Nanobody mutations at the surface of an HPt domain

The nanobody covered a largely helical surface on an HPt domain-containing protein from Campylobacterota. This patch comprised the end of one helix, the acidic loop after it and part of the C-terminal region, mixing carboxylates with hydrophobic side chains and a histidine.

Target sequence: MKKIIRETEAIAYEHLKAFGFPEEQITPLVDRAKKDLQANLTKLEILLHEDTISIDEINNVLHALKGLLFNLGNHALAEKLNEIRSHLESDVALKEISQILFDET

Starting nanobody: QVQLQESGGGLVQPGGSLRLSCAASGSTVSKYNMGWYRQDPGKGRELVALIRPDGDTIYAGSVKGRFTISRDNAKNTVYLEMSSLKPEDTAVYYCNARTGMRALGGPSFWGQGTQVTVSS

Here is the predicted structure of the unmutated complex.
Amino acid sequence: MKKIIRETEAIAYEHLKAFGFPEEQITPLVDRAKKDLQANLTKLEILLHEDTISIDEINNVLHALKGLLFNLGNHALAEKLNEIRSHLESDVALKEISQILFDET
Amino acid sequence: QVQLQESGGGLVQPGGSLRLSCAASGSTVSKYNMGWYRQDPGKGRELVALIRPDGDTIYAGSVKGRFTISRDNAKNTVYLEMSSLKPEDTAVYYCNARTGMRALGGPSFWGQGTQVTVSS
């Protein structure tokens, strides 16, 4: 969880600078985005530990995460999450989510 | 395999506090994702709190800031400290141990449950 947020934070600073934002505006935007990322990652981790697994709810959170990551300039991870959504019902997809987002083996 | 025994449930007034205990035998709690789940009659069990082998914790949004999960490796016991209890916290609370995320499958071990009732 924290690793992905830190990596996206670094990307987001450069992304927003290149987009033309003044530096004094970048920090509050990145701080808000970090909170949104953390909230969605926490929601996803809870869903992956529920007694009954809801693929639909997981898909909704992945969609939200993909959108946040894309807007912050982390296109590689956003595209990877979207690829995972295409086969979300498989055990492979759940394992990929666990490893990529939560460092699970 | 691990065996789990919950204790500490009871009747408490709104705003009160309780501490649940989950004593483990047969294996060490630090090897597992240790979780507290709760179940209302006629519903499935929902995750309340989890502590990972590395000590990281997660909480359901409905209990964050009010409940604290902790682990005492010397006593091989996991706790759920509940404060600011509300009537909607009324449920049977279960302790669970498993390796990996619940979604990935594999064996998990459940306690028998302990009733928490929040009522005047």
């Amino acid at each position: 969880m924290k690793k992905i947020i830190r990596e996206t934070e670094a990307i987001a600073y450069e992304h927003l600078k290149a987009f033309g934002f003044p530096e004094e505006q970048i920090t509050p935007l990145v701080d808000r985005a970090k909170k949104d990322l953390q909230a969605n990652l926490t929601k996803l981790e809870i869903l992956l530990h529920e007694d009954t697994i809801s693929i639909d709810e997981i898909n909704n959170v992945l969609h939200a995460l993909k959108g946040l990551l894309f807007n912050l300039g982390n296109h590689a991870l956003a595209e990877k999450l979207n690829e995972i959504r295409s086969h979300l019902e498989s055990d492979v997809a759940l394992k990929e989510i666990s490893q990529i987002l939560f460092d699970e083996t | 395999q691990v065996q789990l025994q919950e204790s500490g449930g009871g009747l408490v007034q709104p705003g009160g506090s309780l501490r649940l205990s989950c004593a483990a035998s047969g294996s060490t709690v630090s090897k597992y994702n240790m979780g507290w789940y709760r179940q209302d009659p006629g519903k499935g069990r929902e995750l309340v709190a989890l502590i990972r082998p590395d000590g990281d914790t997660i909480y359901a949004g409905s209990v964050k800031g009010r409940f604290t999960i902790s682990r005492d490796n010397a006593k091989n016991t996991v706790y759920l400290e509940m404060s600011s209890l509300k009537p909607e916290d009324t449920a049977v609370y279960y302790c669970n141990a498993r390796t990996g995320m619940r979604a990935l499958g594999g064996p998990s071990f459940w306690g028998q449950g302990t009733q928490v009732t929040v009522s005047s």

All structures and changes in binding described here were computed, and none was checked by experiment. Numbering is sequential along each chain and follows no antibody scheme.

At the start, the binder's Asn33, Tyr37 and Leu50 gathered around target His49, while its Arg45 paired with target Asp51. CDR2 also met target Glu45 and Ile46, and CDR3 spanned target Leu48 and the C-terminal helix.

1. Arg52 to Lys, in CDR2, was predicted to be helpful and became the running best. Arginine had formed salt bridges with target Glu45 and Glu104. Lysine kept only the Glu45 bridge and sat near the like charge of target Lys2, while binder Tyr37 gained contact with target Asp51. These contacts did not clearly explain the gain.

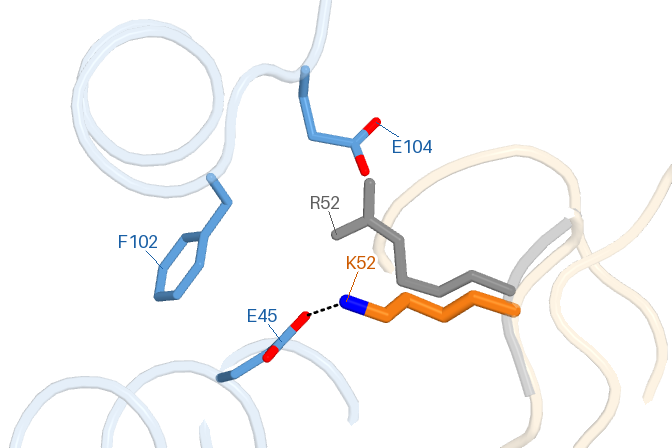
Arg52 (gray) to Lys (orange), with target Glu45, Phe102 and Glu104 in blue. Here and below, any dashes link polar atoms that lie close in one sampled model; only those that persist from model to model count as bonds in the text.

2. Leu50 to Phe with Tyr59 to Ala, both in CDR2, ranked lower and was dropped. Leucine had rested against target His49, and phenylalanine reached Glu45 as well. Position 59 only grazed target Ile46 either way. The larger ring may have fitted poorly, or losing tyrosine may have unsettled CDR2.

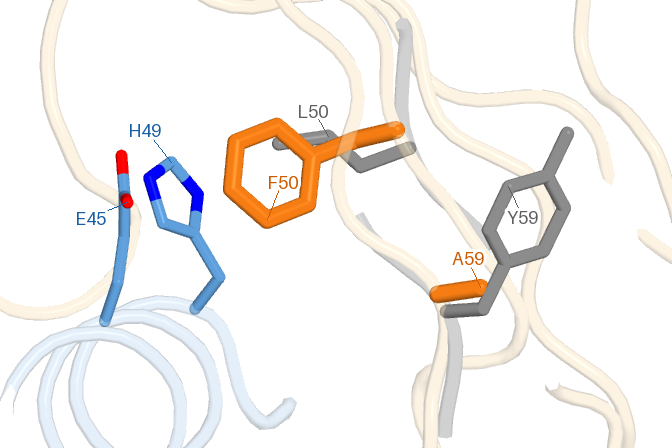
Leu50 to Phe and Tyr59 to Ala, with target Glu45 and His49.

3. Gly100 to Asp with Arg102 to Val, in CDR3, was computed to be unfavorable. Valine kept the backbone hydrogen bond to target Leu48 but lost arginine's salt bridge and hydrogen bond to Asp51. Position 100 still only brushed target His49. Making the loop more negative probably suited this acidic surface poorly.

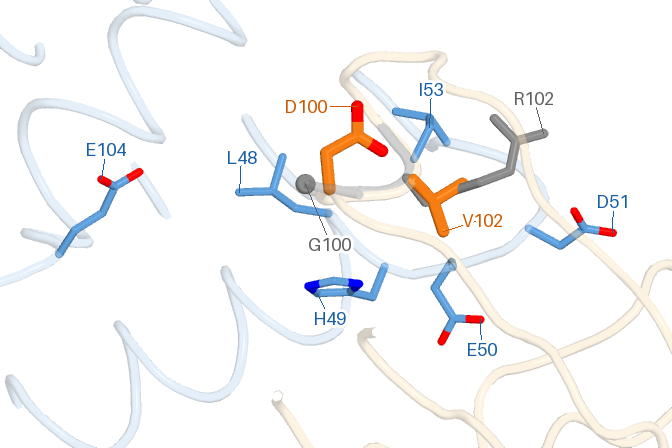
Gly100 to Asp and Arg102 to Val, with target Leu48, His49, Glu50 and Asp51.

4. Leu50 to Gly was strongly disfavored by the calculation. With no side chain, the position lost its hold on target His49, and binder Tyr37 and Trp110 came away from target Asp51. Binder Ile58 picked up contact with His49, but apparently could not replace leucine's nonpolar support for the ring.

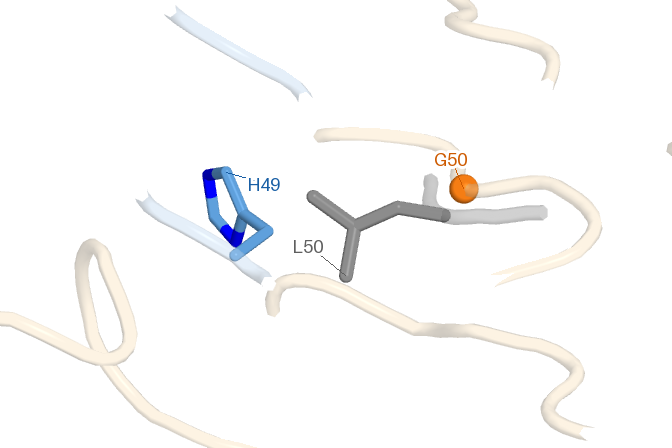
Leu50 to Gly, with target His49.

5. Ile58 to Leu in CDR2, with Arg98 to Gly in CDR3, ranked higher, and both mutations were carried forward. Leucine lay against target Glu45 and Ile46 as isoleucine had, and neither residue at 98 made a lasting target contact. Binder Lys52 no longer sat near target Lys2, though Tyr37 and Arg102 each lost an interaction with target Asp51. The source of the gain remained unclear.

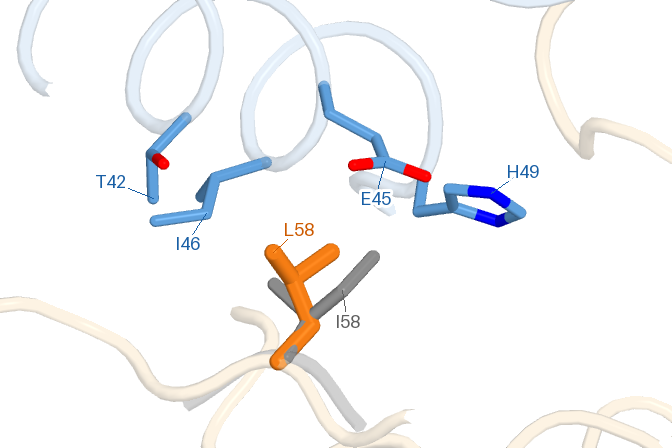
Ile58 to Leu, with target Thr42, Glu45, Ile46 and His49.

6. Leu50 to Val with Leu58 to Asp was predicted to be very harmful. The leucines had covered target His49, Glu45 and Ile46, but the mutant could not be placed reliably. Shortening one side chain and putting a carboxylate near Glu45 were both plausible causes.

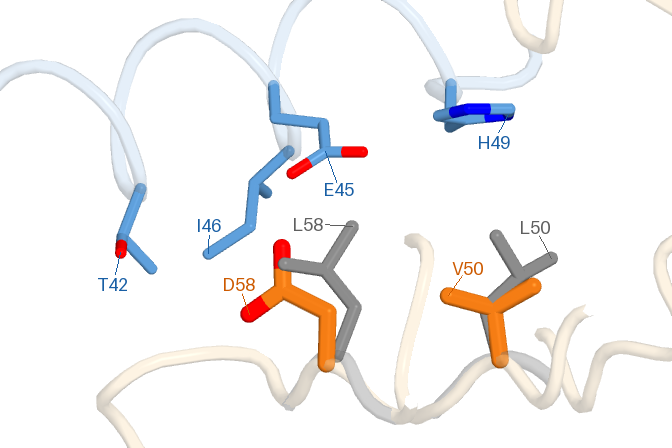
Leu50 to Val and Leu58 to Asp, laid onto the earlier design's pose, with target Glu45, Ile46 and His49.

7. The calculation favored Met101 to His with Arg102 to Lys, and this CDR3 mutant became the running best. Histidine kept methionine's contacts with target Leu48, His49, Ser98 and Phe102, reached Glu45 and Glu104, and hydrogen-bonded to Glu45 and Ser98. Lysine preserved the salt bridge to target Asp51 and showed the backbone bond to Leu48 seen at the start. A ring able to both pack and hydrogen-bond may have suited this partly polar site, though neither mutation was tested alone.

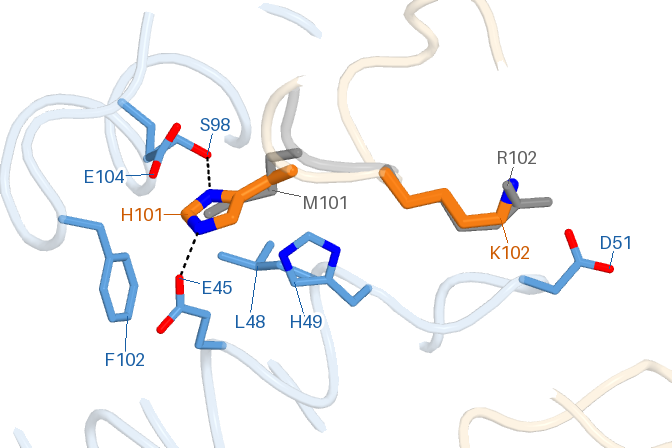
Met101 to His and Arg102 to Lys, with target Glu45, Leu48, Asp51 and Ser98.

8. Leu50 to Ile with Leu104 to Tyr, in CDR2 and CDR3 respectively, ranked far lower. Isoleucine still touched target His49, and tyrosine kept contact with target Leu94 and Lys95 while adding Ser98. The contacts left the drop unexplained, although altered branching at 50 or bulk at 104 could have strained the fit.

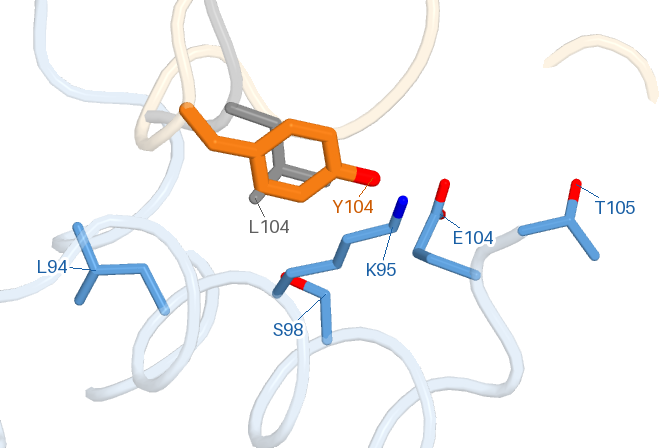
Leu104 to Tyr, with target Leu94, Lys95 and Ser98.

9. Leu58 to Tyr with Ala103 to Leu was expected to hurt greatly, and no dependable model of the complex emerged. Leu58 had leaned on target Glu45, while Ala103 in CDR3 had nestled against target Leu48 and Ile53, bonding to the Leu48 backbone. Either larger side chain might have crowded the interface.

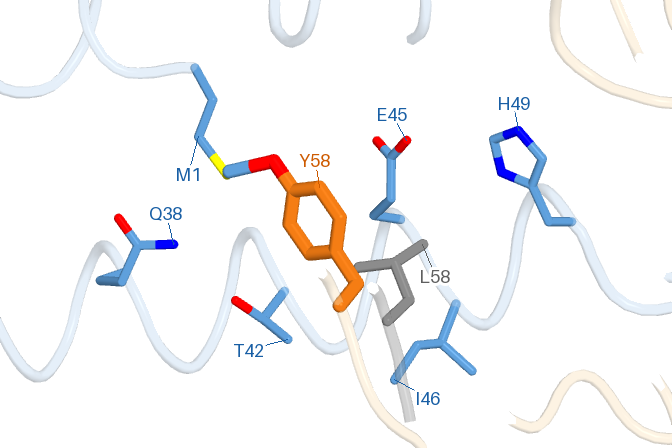
Leu58 to Tyr, with target Met1, Thr42, Glu45 and Ile46.

10. Thr28 to Ser, in CDR1, was predicted to be harmless but no improvement, so the running best kept threonine. Neither residue made steady contact with the target, which probably explained why losing a methyl group mattered so little.

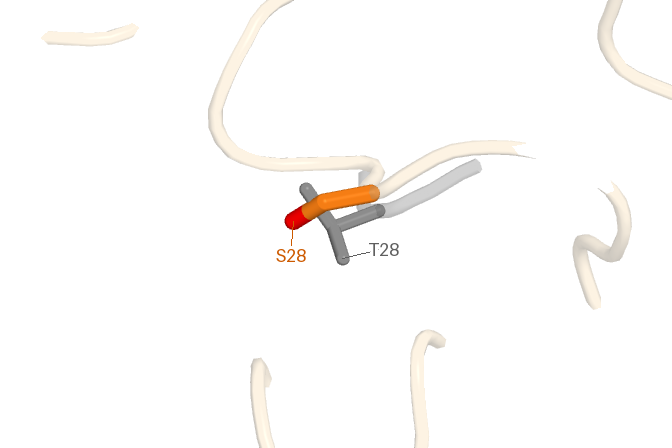
Thr28 to Ser, with no target residue near enough to draw.

11. Lys52 to Tyr with His101 to Asn was computed to be highly unfavorable. Tyrosine touched target His49 but replaced the Glu45 salt bridge with a hydrogen bond. Asparagine kept the bond to target Ser98 yet lost Glu45, Phe102 and Glu104. Loosening the hold on Glu45 from both positions may have been costly.

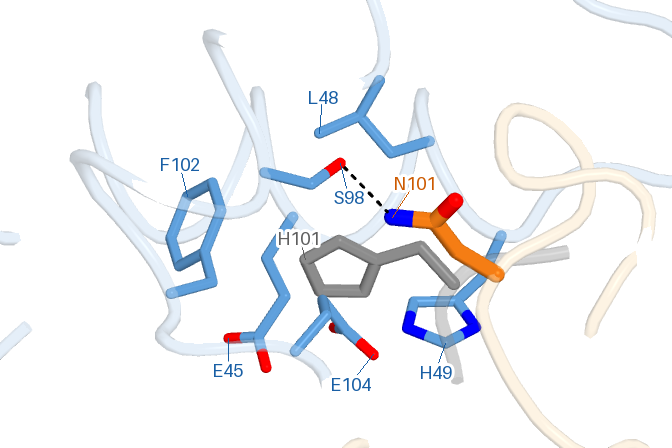
His101 to Asn, with target Glu45, Ser98, Phe102 and Glu104.

12. His101 to Arg with Ala103 to Val ranked lower. Arginine formed a salt bridge with target Glu45 but gave up Ser98 and Glu104. Valine kept alanine's contacts and added target Leu94. Between them, binder Lys102 lost its salt bridge to target Asp51, suggesting that the larger neighbors had shifted the loop.

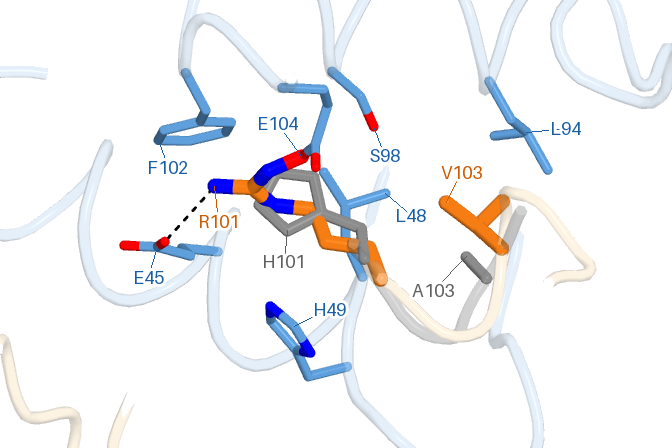
His101 to Arg and Ala103 to Val, with target Glu45, Leu48, Leu94 and Ser98.

13. The calculation strongly disfavored Leu58 to Pro. Contact moved from target Glu45 to Ile46, binder His101 lost its packing against Glu45, and binder Asp56 came near that same carboxylate. Proline's constrained backbone may have distorted CDR2 and brought the like charges together.

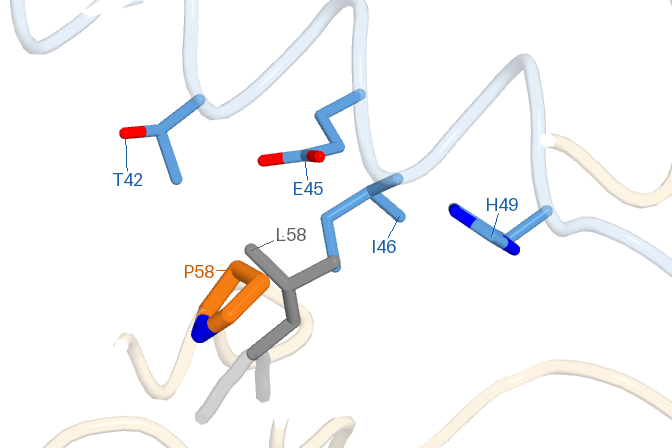
Leu58 to Pro, with target Glu45 and Ile46.

14. Leu58 to Tyr alone was predicted to be harmful. Tyrosine kept contact with target Glu45 and added Met1 and Thr42, and binder Lys52 gained a salt bridge to target Glu104, so the contacts did not explain the loss. The penalty was smaller than in mutant 9, implying that Ala103 to Leu had added harm there.

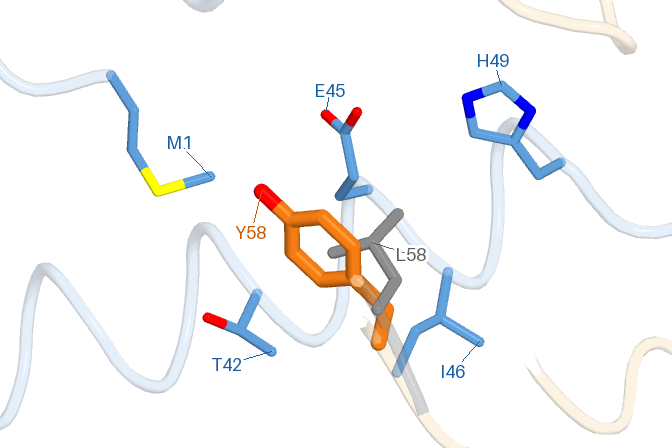
Leu58 to Tyr, with target Met1, Thr42 and Glu45.

15. Leu58 to Asn with Ala103 to Val ranked far lower, and its position on the target was uncertain. A polar amide may have replaced leucine poorly against target Glu45, and valine may have crowded the site beside target Leu48 and Ile53.

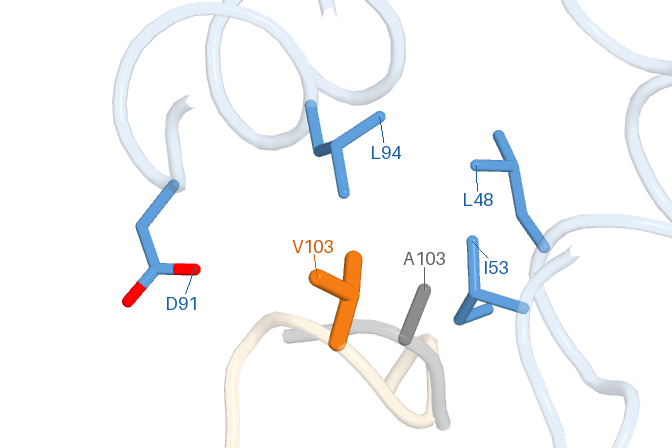
Ala103 to Val, with target Leu48, Ile53 and Leu94.

16. Leu50 to Asp with Ala103 to Asp was expected to hurt severely, and no trustworthy binding arrangement was found. The original side chains had lain against target His49, Leu48 and Ile53. Carboxylates there would probably have been costly to bury, especially on an already acidic surface.

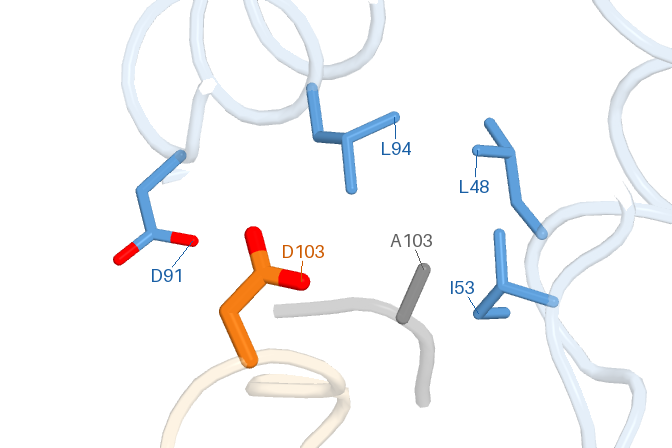
Ala103 to Asp, laid onto the earlier design's pose, with target Leu48, Ile53, Asp91 and Leu94.

The best design overall was mutant 7, carrying Arg52 to Lys, Ile58 to Leu, Arg98 to Gly, Met101 to His and Arg102 to Lys. It ranked far higher than the start, and its interface was predicted with confidence.

Final nanobody: QVQLQESGGGLVQPGGSLRLSCAASGSTVSKYNMGWYRQDPGKGRELVALIKPDGDTLYAGSVKGRFTISRDNAKNTVYLEMSSLKPEDTAVYYCNAGTGHKALGGPSFWGQGTQVTVSS

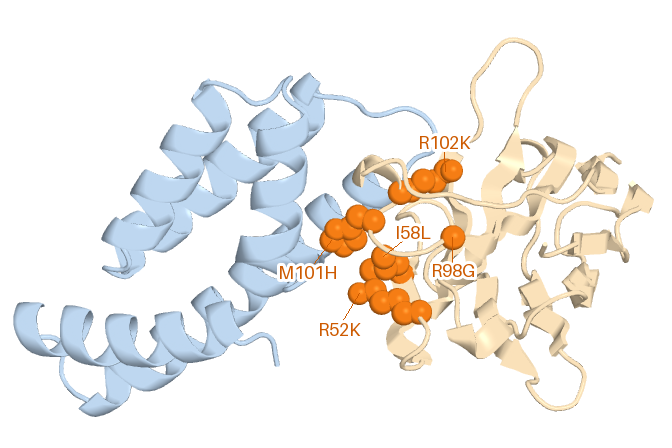
The final complex, with the target pale blue, the binder pale orange and the mutated side chains as orange spheres.

The predictions favored a binder that met the target's acids with positive charges: Lys52 at target Glu45, and Arg45 and Lys102 at target Asp51. They favored leucine at binder position 50, against target His49, and at 58, against target Glu45. In CDR3, the preferred combination had histidine at 101 for packing and hydrogen bonds, a small alanine at 103 where the two backbones met, and leucine at 104 against target Leu94 and Lys95. Binder Asn33, Tyr37, Arg45, Leu47 and Trp110 also carried the interface but were never varied.

The clearest substitutions to avoid were glycine at 50 and proline or tyrosine at 58, each disfavored alone. Paired mutations also argued, less directly, against added aspartates, loss of the positive charge at 52 or 102, other replacements for Leu50 or His101, and larger side chains at 103 or 104.